# Nanobody swaps against a Microbacterium DUF402 domain-containing protein

A helical glutamate stands out in this site on the Microbacterium DUF402 domain-containing protein: the starting nanobody touches it with its framework and all three CDRs. The structures are computed, and every effect on binding is a call drawn from a model's assessment of the interface, with nothing measured.

Target: MNLYLVRNPEGVPVWVAFESDEKHLYTYVQNTGKFHLNAGLHEDFYFDHTMRYEPVDQQAAEAAILSGVGRRDERAFVHIIERYRRDLEALSPETVFGHTLNRS

Starting binder: EVQLVESGGGLVQPGGSLRLSCAASGFTFSKYIMSWVRQAPGKGLEWIGRIGPDGSTKYNPSLQSLVTISRDNSKNTLYLQMNSLRAEDTATYYCARRLSSDTPEFYWGQGTTVTVSS

Computed backbone of the complex, before any changes:
Amino acid sequence: MNLYLVRNPEGVPVWVAFESDEKHLYTYVQNTGKFHLNAGLHEDFYFDHTMRYEPVDQQAAEAAILSGVGRRDERAFVHIIERYRRDLEALSPETVFGHTLNRS
Amino acid sequence: EVQLVESGGGLVQPGGSLRLSCAASGFTFSKYIMSWVRQAPGKGLEWIGRIGPDGSTKYNPSLQSLVTISRDNSKNTLYLQMNSLRAEDTATYYCARRLSSDTPEFYWGQGTTVTVSS
């Protein structure tokens, strides 16, 4: 399991990403509170490299989520957010983080 | 509104070939990178490749010998040529466009299903 803080070319953090063991790339979407498959980020992560991917541990990933990383403007992203809200394959933060927060 | 409609799927024998099409509308097709992805039953999305506005391509290395992506900007159409198909290529195939130039998230269509079976 691998976690990343995804930054745009200007260095601004825009997503928290999770790479599964099966090489599926998910991004956290604040608007739904869940991780969603992101094939476009998959294309970039493996092939186009337009964004910057900083490997992070679980604590750093959660801190970024709590600070608001992954929030989409509802008006600018209405159609994709609606698709995310219907996503039955979305992963909860508990699934991705494995409830290990209580042990730290 | 942005629409992507895939077609050309169906049943094909192993070793066969198939050409998929994607009709695009609601945006200036010629200005966008266009991509193909697929999802086999019970699997996640697999990236196939993409083609830029200038015709430049990049492919998933594991599929590179089997696929060719092309586009016809005058017809707002994206193509995927697949050759030497195997049972593991059975999937729903989607064409996709980035949500915006600064956001690699995709819009994708309904998909077209390809079944490779003897």
């Amino acid at each position: 399991m691998n976690l990343y803080l995804v930054r745009n070319p200007e260095g601004v953090p825009v997503w928290v990403a999770f790479e599964s063991d099966e090489k599926h790339l998910y991004t956290y979407v604040q608007n739904t509170g869940k991780f969603h498959l992101n094939a476009g980020l998959h294309e970039d992560f493996y092939f186009d490299h337009t964004m910057r991917y900083e490997p992070v541990d679980q604590q750093a990933a959660e801190a970024a989520i709590l600070s608001g990383v992954g929030r989409r403007d509802e008006r600018a992203f209405v159609h994709i957010i609606e698709r995310y809200r219907r996503d039955l394959e979305a992963l909860s933060p508990e699934t991705v983080f494995g409830h290990t927060l209580n042990r730290s | 509104e942005v629409q992507l409609v895939e077609s050309g799927g169906g049943l094909v024998q192993p070793g066969g070939s198939l050409r998929l099409s994607c009709a695009a509308s609601g945006f200036t097709f010629s200005k966008y990178i266009m991509s193909w992805v697929r999802q086999a039953p019970g699997k996640g999305l697999e990236w196939i490749g993409r083609i830029g506005p200038d015709g430049s391509t990049k492919y998933n290395p594991s599929l590179q010998s089997l696929v060719t992506i092309s586009r016809d900007n005058s017809k707002n159409t994206l193509y995927l040529q697949m050759n030497s198909l195997r049972a593991e290529d059975t999937a729903t195939y989607y064409c996709a466009r980035r949500l915006s130039s600064d956001t690699p998230e995709f819009y994708w269509g309904q998909g077209t299903t390809v079944t490779v079976s003897s």

Numbering is sequential along each chain and follows no antibody scheme. All swaps are in the binder.

## 1. p.Ile33Lys

The predicted interaction with the target benefits from p.Ile33Lys. In CDR1, isoleucine only grazes target Glu43, whereas lysine forms a salt bridge with target Asp48. A positive charge appears to suit this acidic patch, and the variant becomes the running best.

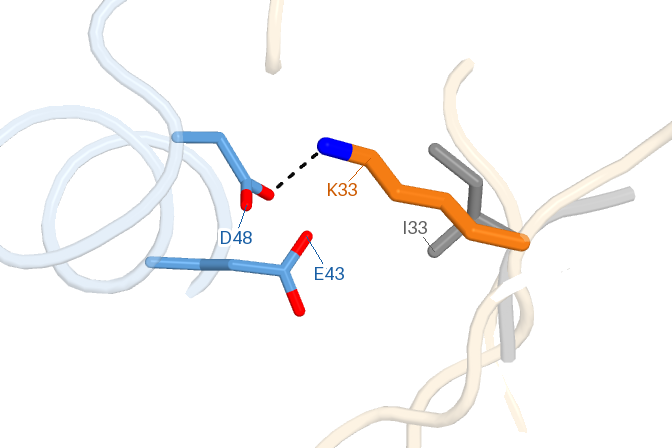
The p.Ile33Lys swap, with the old side chain gray, the new one orange, and target Glu43 and Asp48 blue. The close-ups each come from a single predicted structure, whose polar contacts are dashed; the text counts only contacts that most of the models share.

## 2. p.Arg50Val, p.Pro104His, p.Phe106Tyr

Together, p.Arg50Val, p.Pro104His and p.Phe106Tyr seem to hurt predicted binding badly and are dropped. In CDR2, Val50 loses arginine's salt bridge to target Asp48. In CDR3, His104 gives up target Trp15, while Tyr106 hydrogen-bonds to target Glu43. The lost charge is a plausible cause, but no swap is isolated.

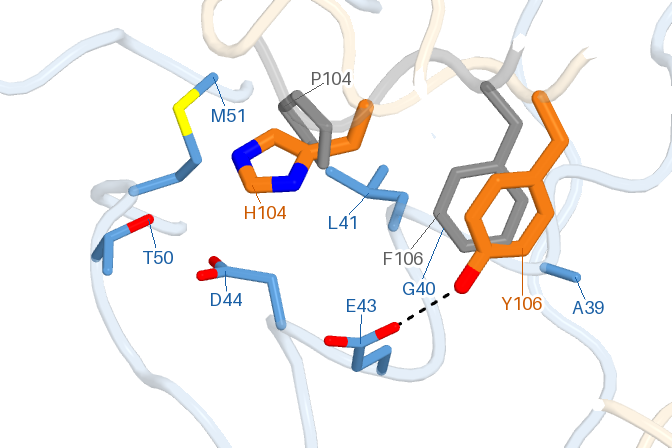
The p.Pro104His and p.Phe106Tyr swaps beside target Gly40, Glu43 and Asp44.

## 3. p.Lys33Arg, p.Pro104Ile, p.Glu105Met

For p.Lys33Arg, p.Pro104Ile and p.Glu105Met, the computed call is weaker binding than the running best, which stays. Binder Arg33 bridges to target Glu43 and Asp48, but binder Ile104 loses target Trp15. In CDR3, Met105 keeps glutamate's packing without its salt bridge to target Arg72 or hydrogen bond to target Tyr84. These losses may outweigh the gains.

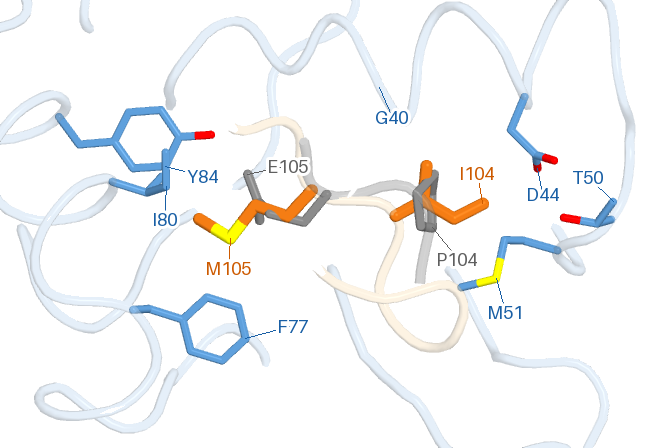
The p.Pro104Ile and p.Glu105Met swaps beside target Asp44, Ile80 and Tyr84.

## 4. p.Phe106Met

The modelled interaction suffers with p.Phe106Met, so phenylalanine stays. Its ring lies against target Ala39, Gly40 and Glu43, while methionine reaches only Gly40. A broad, flat side chain probably covers this stretch of helix better.

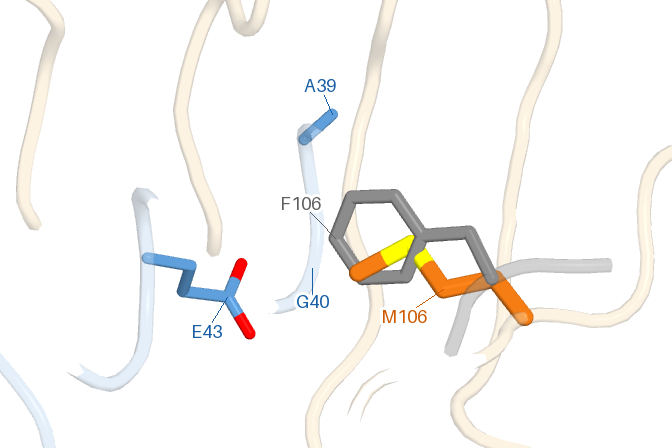
The p.Phe106Met swap beside target Ala39, Gly40 and Glu43.

## 5. p.Pro104His

Alone, p.Pro104His seems to help predicted binding and joins the running best. Histidine keeps proline's contacts with target Gly40, Leu41, Asp44 and Met51, and replaces binder Arg98 as the hydrogen-bond partner of target Thr50. It leaves target Trp15, which gains a backbone hydrogen bond with binder Thr103. This rearranged bonding may explain the improvement.

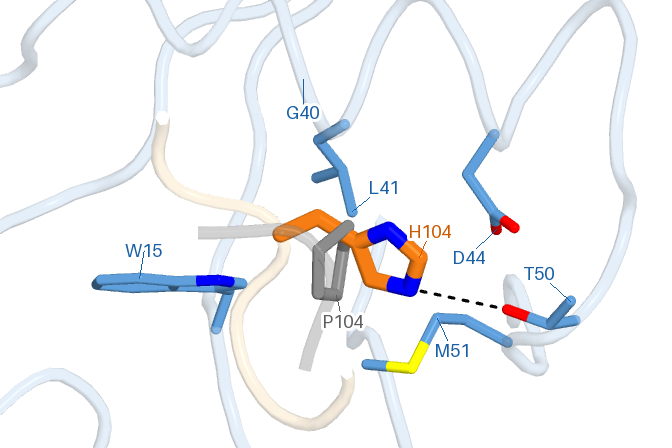
The p.Pro104His swap beside target Trp15, Asp44 and Thr50.

## 6. p.Leu99Ile

With p.Leu99Ile, computed binding is about unchanged, and the running best keeps leucine. This CDR3 leucine touches target Phe77 and Ile80, whereas isoleucine touches only Ile80. The Phe77 contact therefore looks dispensable.

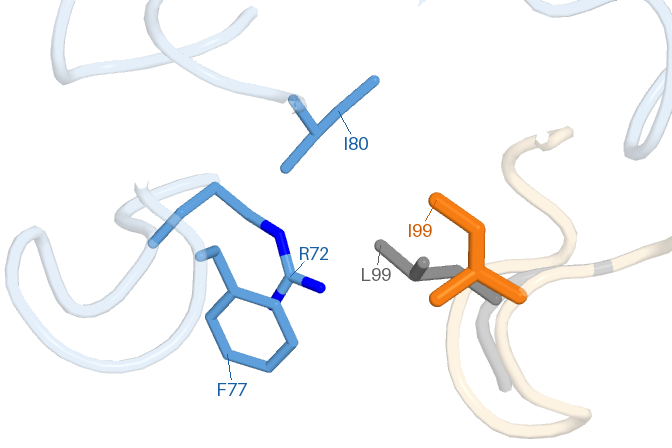
The p.Leu99Ile swap beside target Arg72, Phe77 and Ile80.

## 7. p.Leu99Lys

The predicted interaction suffers greatly with p.Leu99Lys, which is discarded. Lysine retains target Phe77 and hydrogen-bonds to the backbone of target Ala76, but loses target Ile80. Binder Trp108 also loses its backbone hydrogen bond with target Arg83. A charge seems poorly suited to this hydrophobic patch.

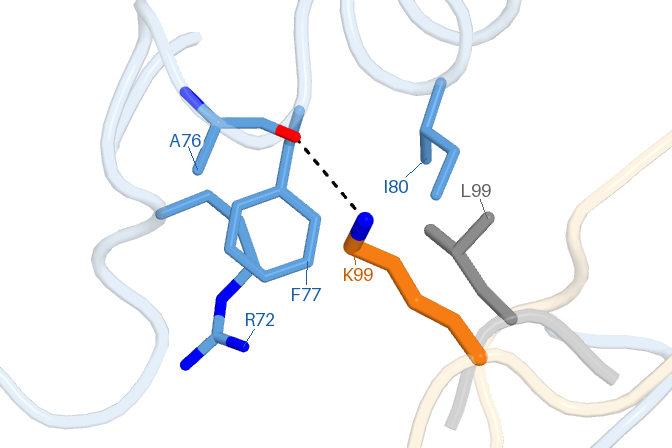
The p.Leu99Lys swap beside target Ala76, Phe77 and Ile80.

## 8. p.Ser56Asp, p.His104Pro, p.Phe106Leu

Combining p.Ser56Asp, p.His104Pro and p.Phe106Leu seems to hurt modelled binding severely, and the variant is dropped. CDR2 position 56 has no stable contact either way, and binder Leu106 still meets target Ala39 and Gly40. Proline regains packing against target Trp15, but the hydrogen bonds from binder positions 103 and 104 vanish, possibly contributing to the decline.

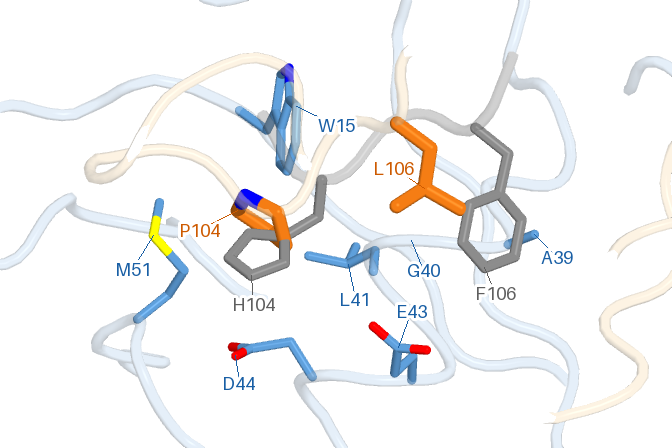
The p.His104Pro and p.Phe106Leu swaps beside target Trp15, Ala39 and Gly40.

## 9. p.Arg50Gly

For p.Arg50Gly, the computed call is much weaker binding than the running best, so arginine stays. Glycine removes the salt bridge to target Asp48 and nearly all contact with target Glu43. Binder Lys58 picks up Asp48 without rescuing the variant, suggesting that arginine's placement and packing matter alongside its charge.

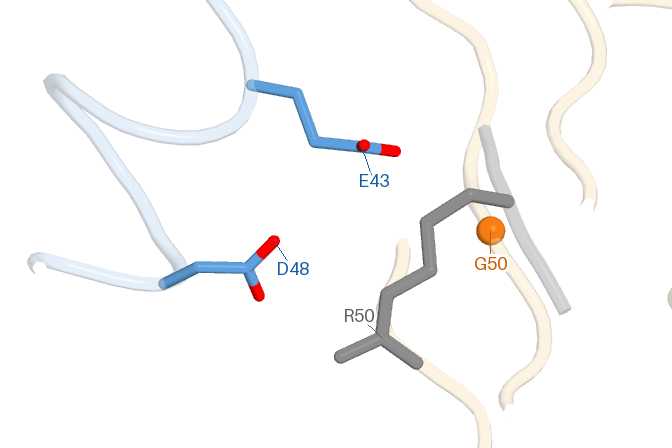
The p.Arg50Gly swap beside target Glu43 and Asp48.

## 10. p.Ser56Asp, p.Leu99Ile, p.Tyr107Phe

With p.Ser56Asp, p.Leu99Ile and p.Tyr107Phe, the predicted interaction benefits, and all three carry forward. Binder Asp56 makes no lasting contact, and binder Ile99 keeps target Ile80 while losing Phe77. In CDR3, Phe107 brushes target Arg83, where tyrosine has no regular partner. These contacts do not explain the gain, and p.Leu99Ile alone is about neutral.

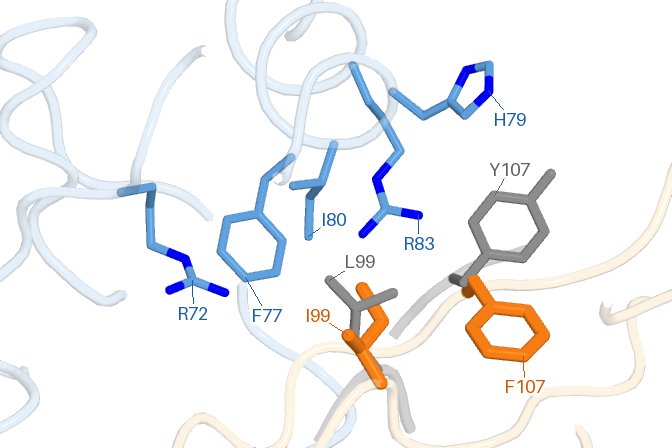
The p.Leu99Ile and p.Tyr107Phe swaps beside target Phe77, Ile80 and Arg83.

## 11. p.Lys33Thr

The p.Lys33Thr swap seems to hurt predicted binding sharply and is rejected. In the running best, lysine bridges to both target Glu43 and Asp48. Short, neutral threonine engages neither, and a new salt bridge from binder Arg50 to target Glu43 apparently cannot compensate.

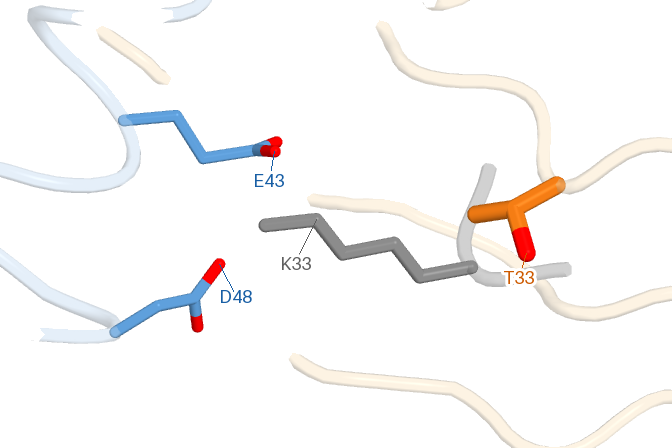
The p.Lys33Thr swap beside target Glu43 and Asp48.

## 12. p.Arg50Gln, p.Tyr59Ala, p.Phe106Tyr

With p.Arg50Gln, p.Tyr59Ala and p.Phe106Tyr, computed binding falls far below the running best, which stands. Binder Gln50 rests against target Glu43 but cannot form the salt bridge to Asp48. In CDR2, Ala59 loses a glancing contact with target Phe47, while binder Tyr106 lacks the backbone hydrogen bond that phenylalanine now makes with target Arg83. Charge loss is again a suspect, though any of the swaps could contribute.

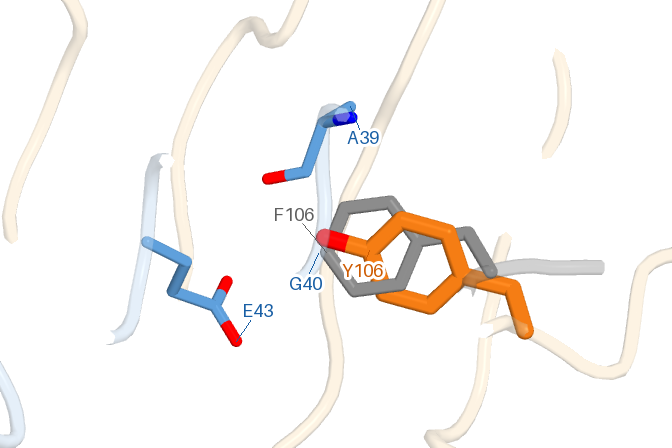
The p.Phe106Tyr swap beside target Ala39, Gly40 and Glu43.

## 13. p.Lys33Ile

The modelled interaction suffers heavily with the reversion p.Lys33Ile, so lysine remains. Isoleucine forfeits the salt bridges to target Glu43 and Asp48. Binder Arg98 and Lys58 take over those partners, so charge supplied from elsewhere seems a poor substitute.

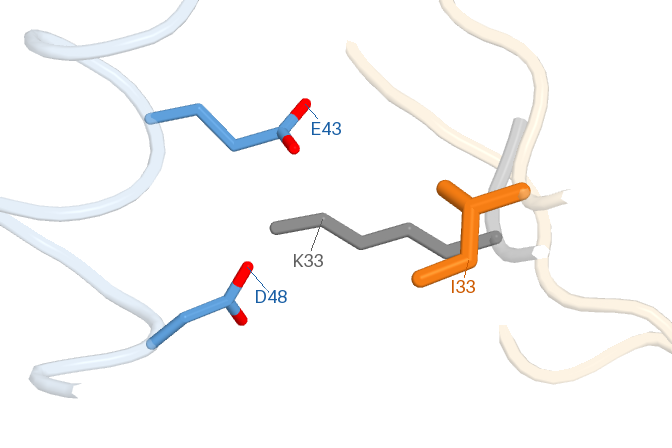
The p.Lys33Ile swap beside target Glu43 and Asp48.

## 14. p.Arg50Thr, p.Thr103Ile, p.Phe106Lys

Together, p.Arg50Thr, p.Thr103Ile and p.Phe106Lys seem to hurt predicted binding greatly and are dropped. Binder Thr50 hydrogen-bonds to target Glu43 but loses Asp48. Binder Ile103 trades target Val14 and Trp15 for Phe77 and Ile80, and binder Lys106 loses phenylalanine's hold on the target. The whole nanobody shifts, so the effects cannot be separated.

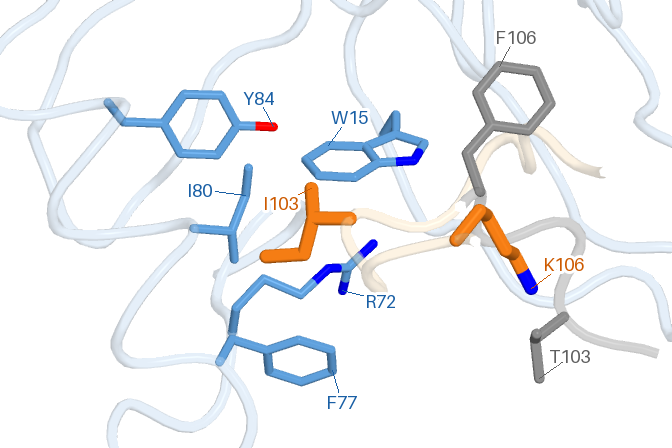
The p.Thr103Ile and p.Phe106Lys swaps beside target Trp15, Phe77 and Ile80, with the old binder overlaid on the new pose.

## 15. p.Lys33Val, p.Gly55Ser, p.His104Pro

For p.Lys33Val, p.Gly55Ser and p.His104Pro, the computed call is far weaker binding, leaving the running best in place. Valine replaces lysine's salt bridges with a faint touch on target Glu43, and proline loses histidine's hydrogen bond to target Thr50. CDR2 position 55 has no settled contact before or after. Both polar losses plausibly contribute.

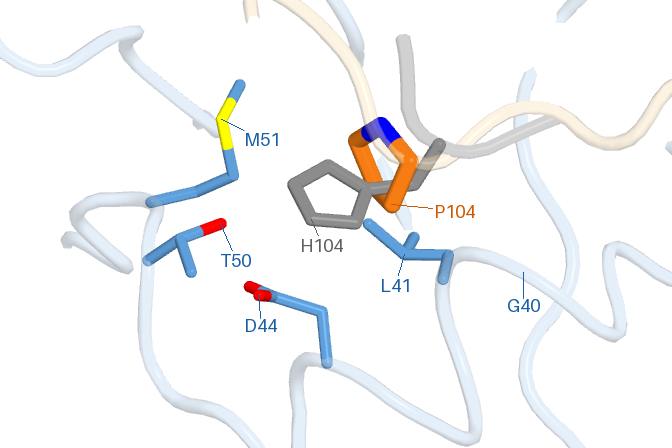
The p.His104Pro swap beside target Asp44, Thr50 and Met51.

## 16. p.His104Pro

The predicted interaction suffers severely with p.His104Pro alone, so histidine stays. Proline fills the same area and reaches target Trp15, while binder Arg98 reclaims target Thr50. However, binder Thr103 loses its backbone hydrogen bond with Trp15, suggesting that histidine helps partly through the loop shape it permits.

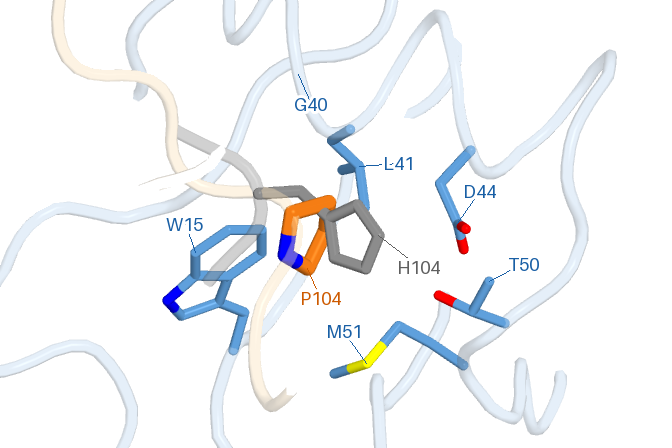
The p.His104Pro swap beside target Trp15, Asp44 and Thr50.

## What the target wants

The overall best is variant 10, carrying p.Ile33Lys, p.Ser56Asp, p.Leu99Ile, p.Pro104His and p.Tyr107Phe. It is predicted to bind far better than the start, with a confidently modelled interface.

Final binder: EVQLVESGGGLVQPGGSLRLSCAASGFTFSKYKMSWVRQAPGKGLEWIGRIGPDGDTKYNPSLQSLVTISRDNSKNTLYLQMNSLRAEDTATYYCARRISSDTHEFFWGQGTTVTVSS

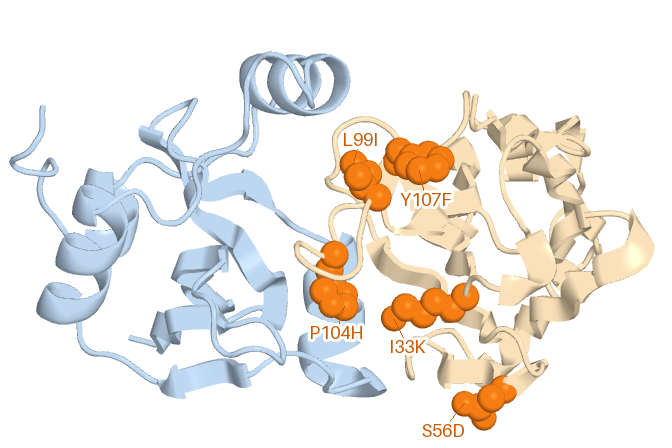
The final complex, with the target pale blue, the binder pale orange and side chains that differ from the start as orange spheres.

The predictions favor long, positive side chains at binder positions 33 and 50, facing target Glu43 and Asp48. In CDR3, they favor His104 bonding to target Thr50, Thr103 alongside target Trp15, Phe106 over target Ala39 and Gly40, and leucine or isoleucine at 99 against target Ile80.

Binder Glu105 pairs with target Arg72 and Tyr84, though no variant isolates its value. Binder Ser35 and Trp47 hold target Glu43, and binder Trp108 meets target Arg83, but none of these is varied.

The predictions disfavor neutral residues at binder positions 33 and 50, lysine at 99, proline at 104 and methionine at 106.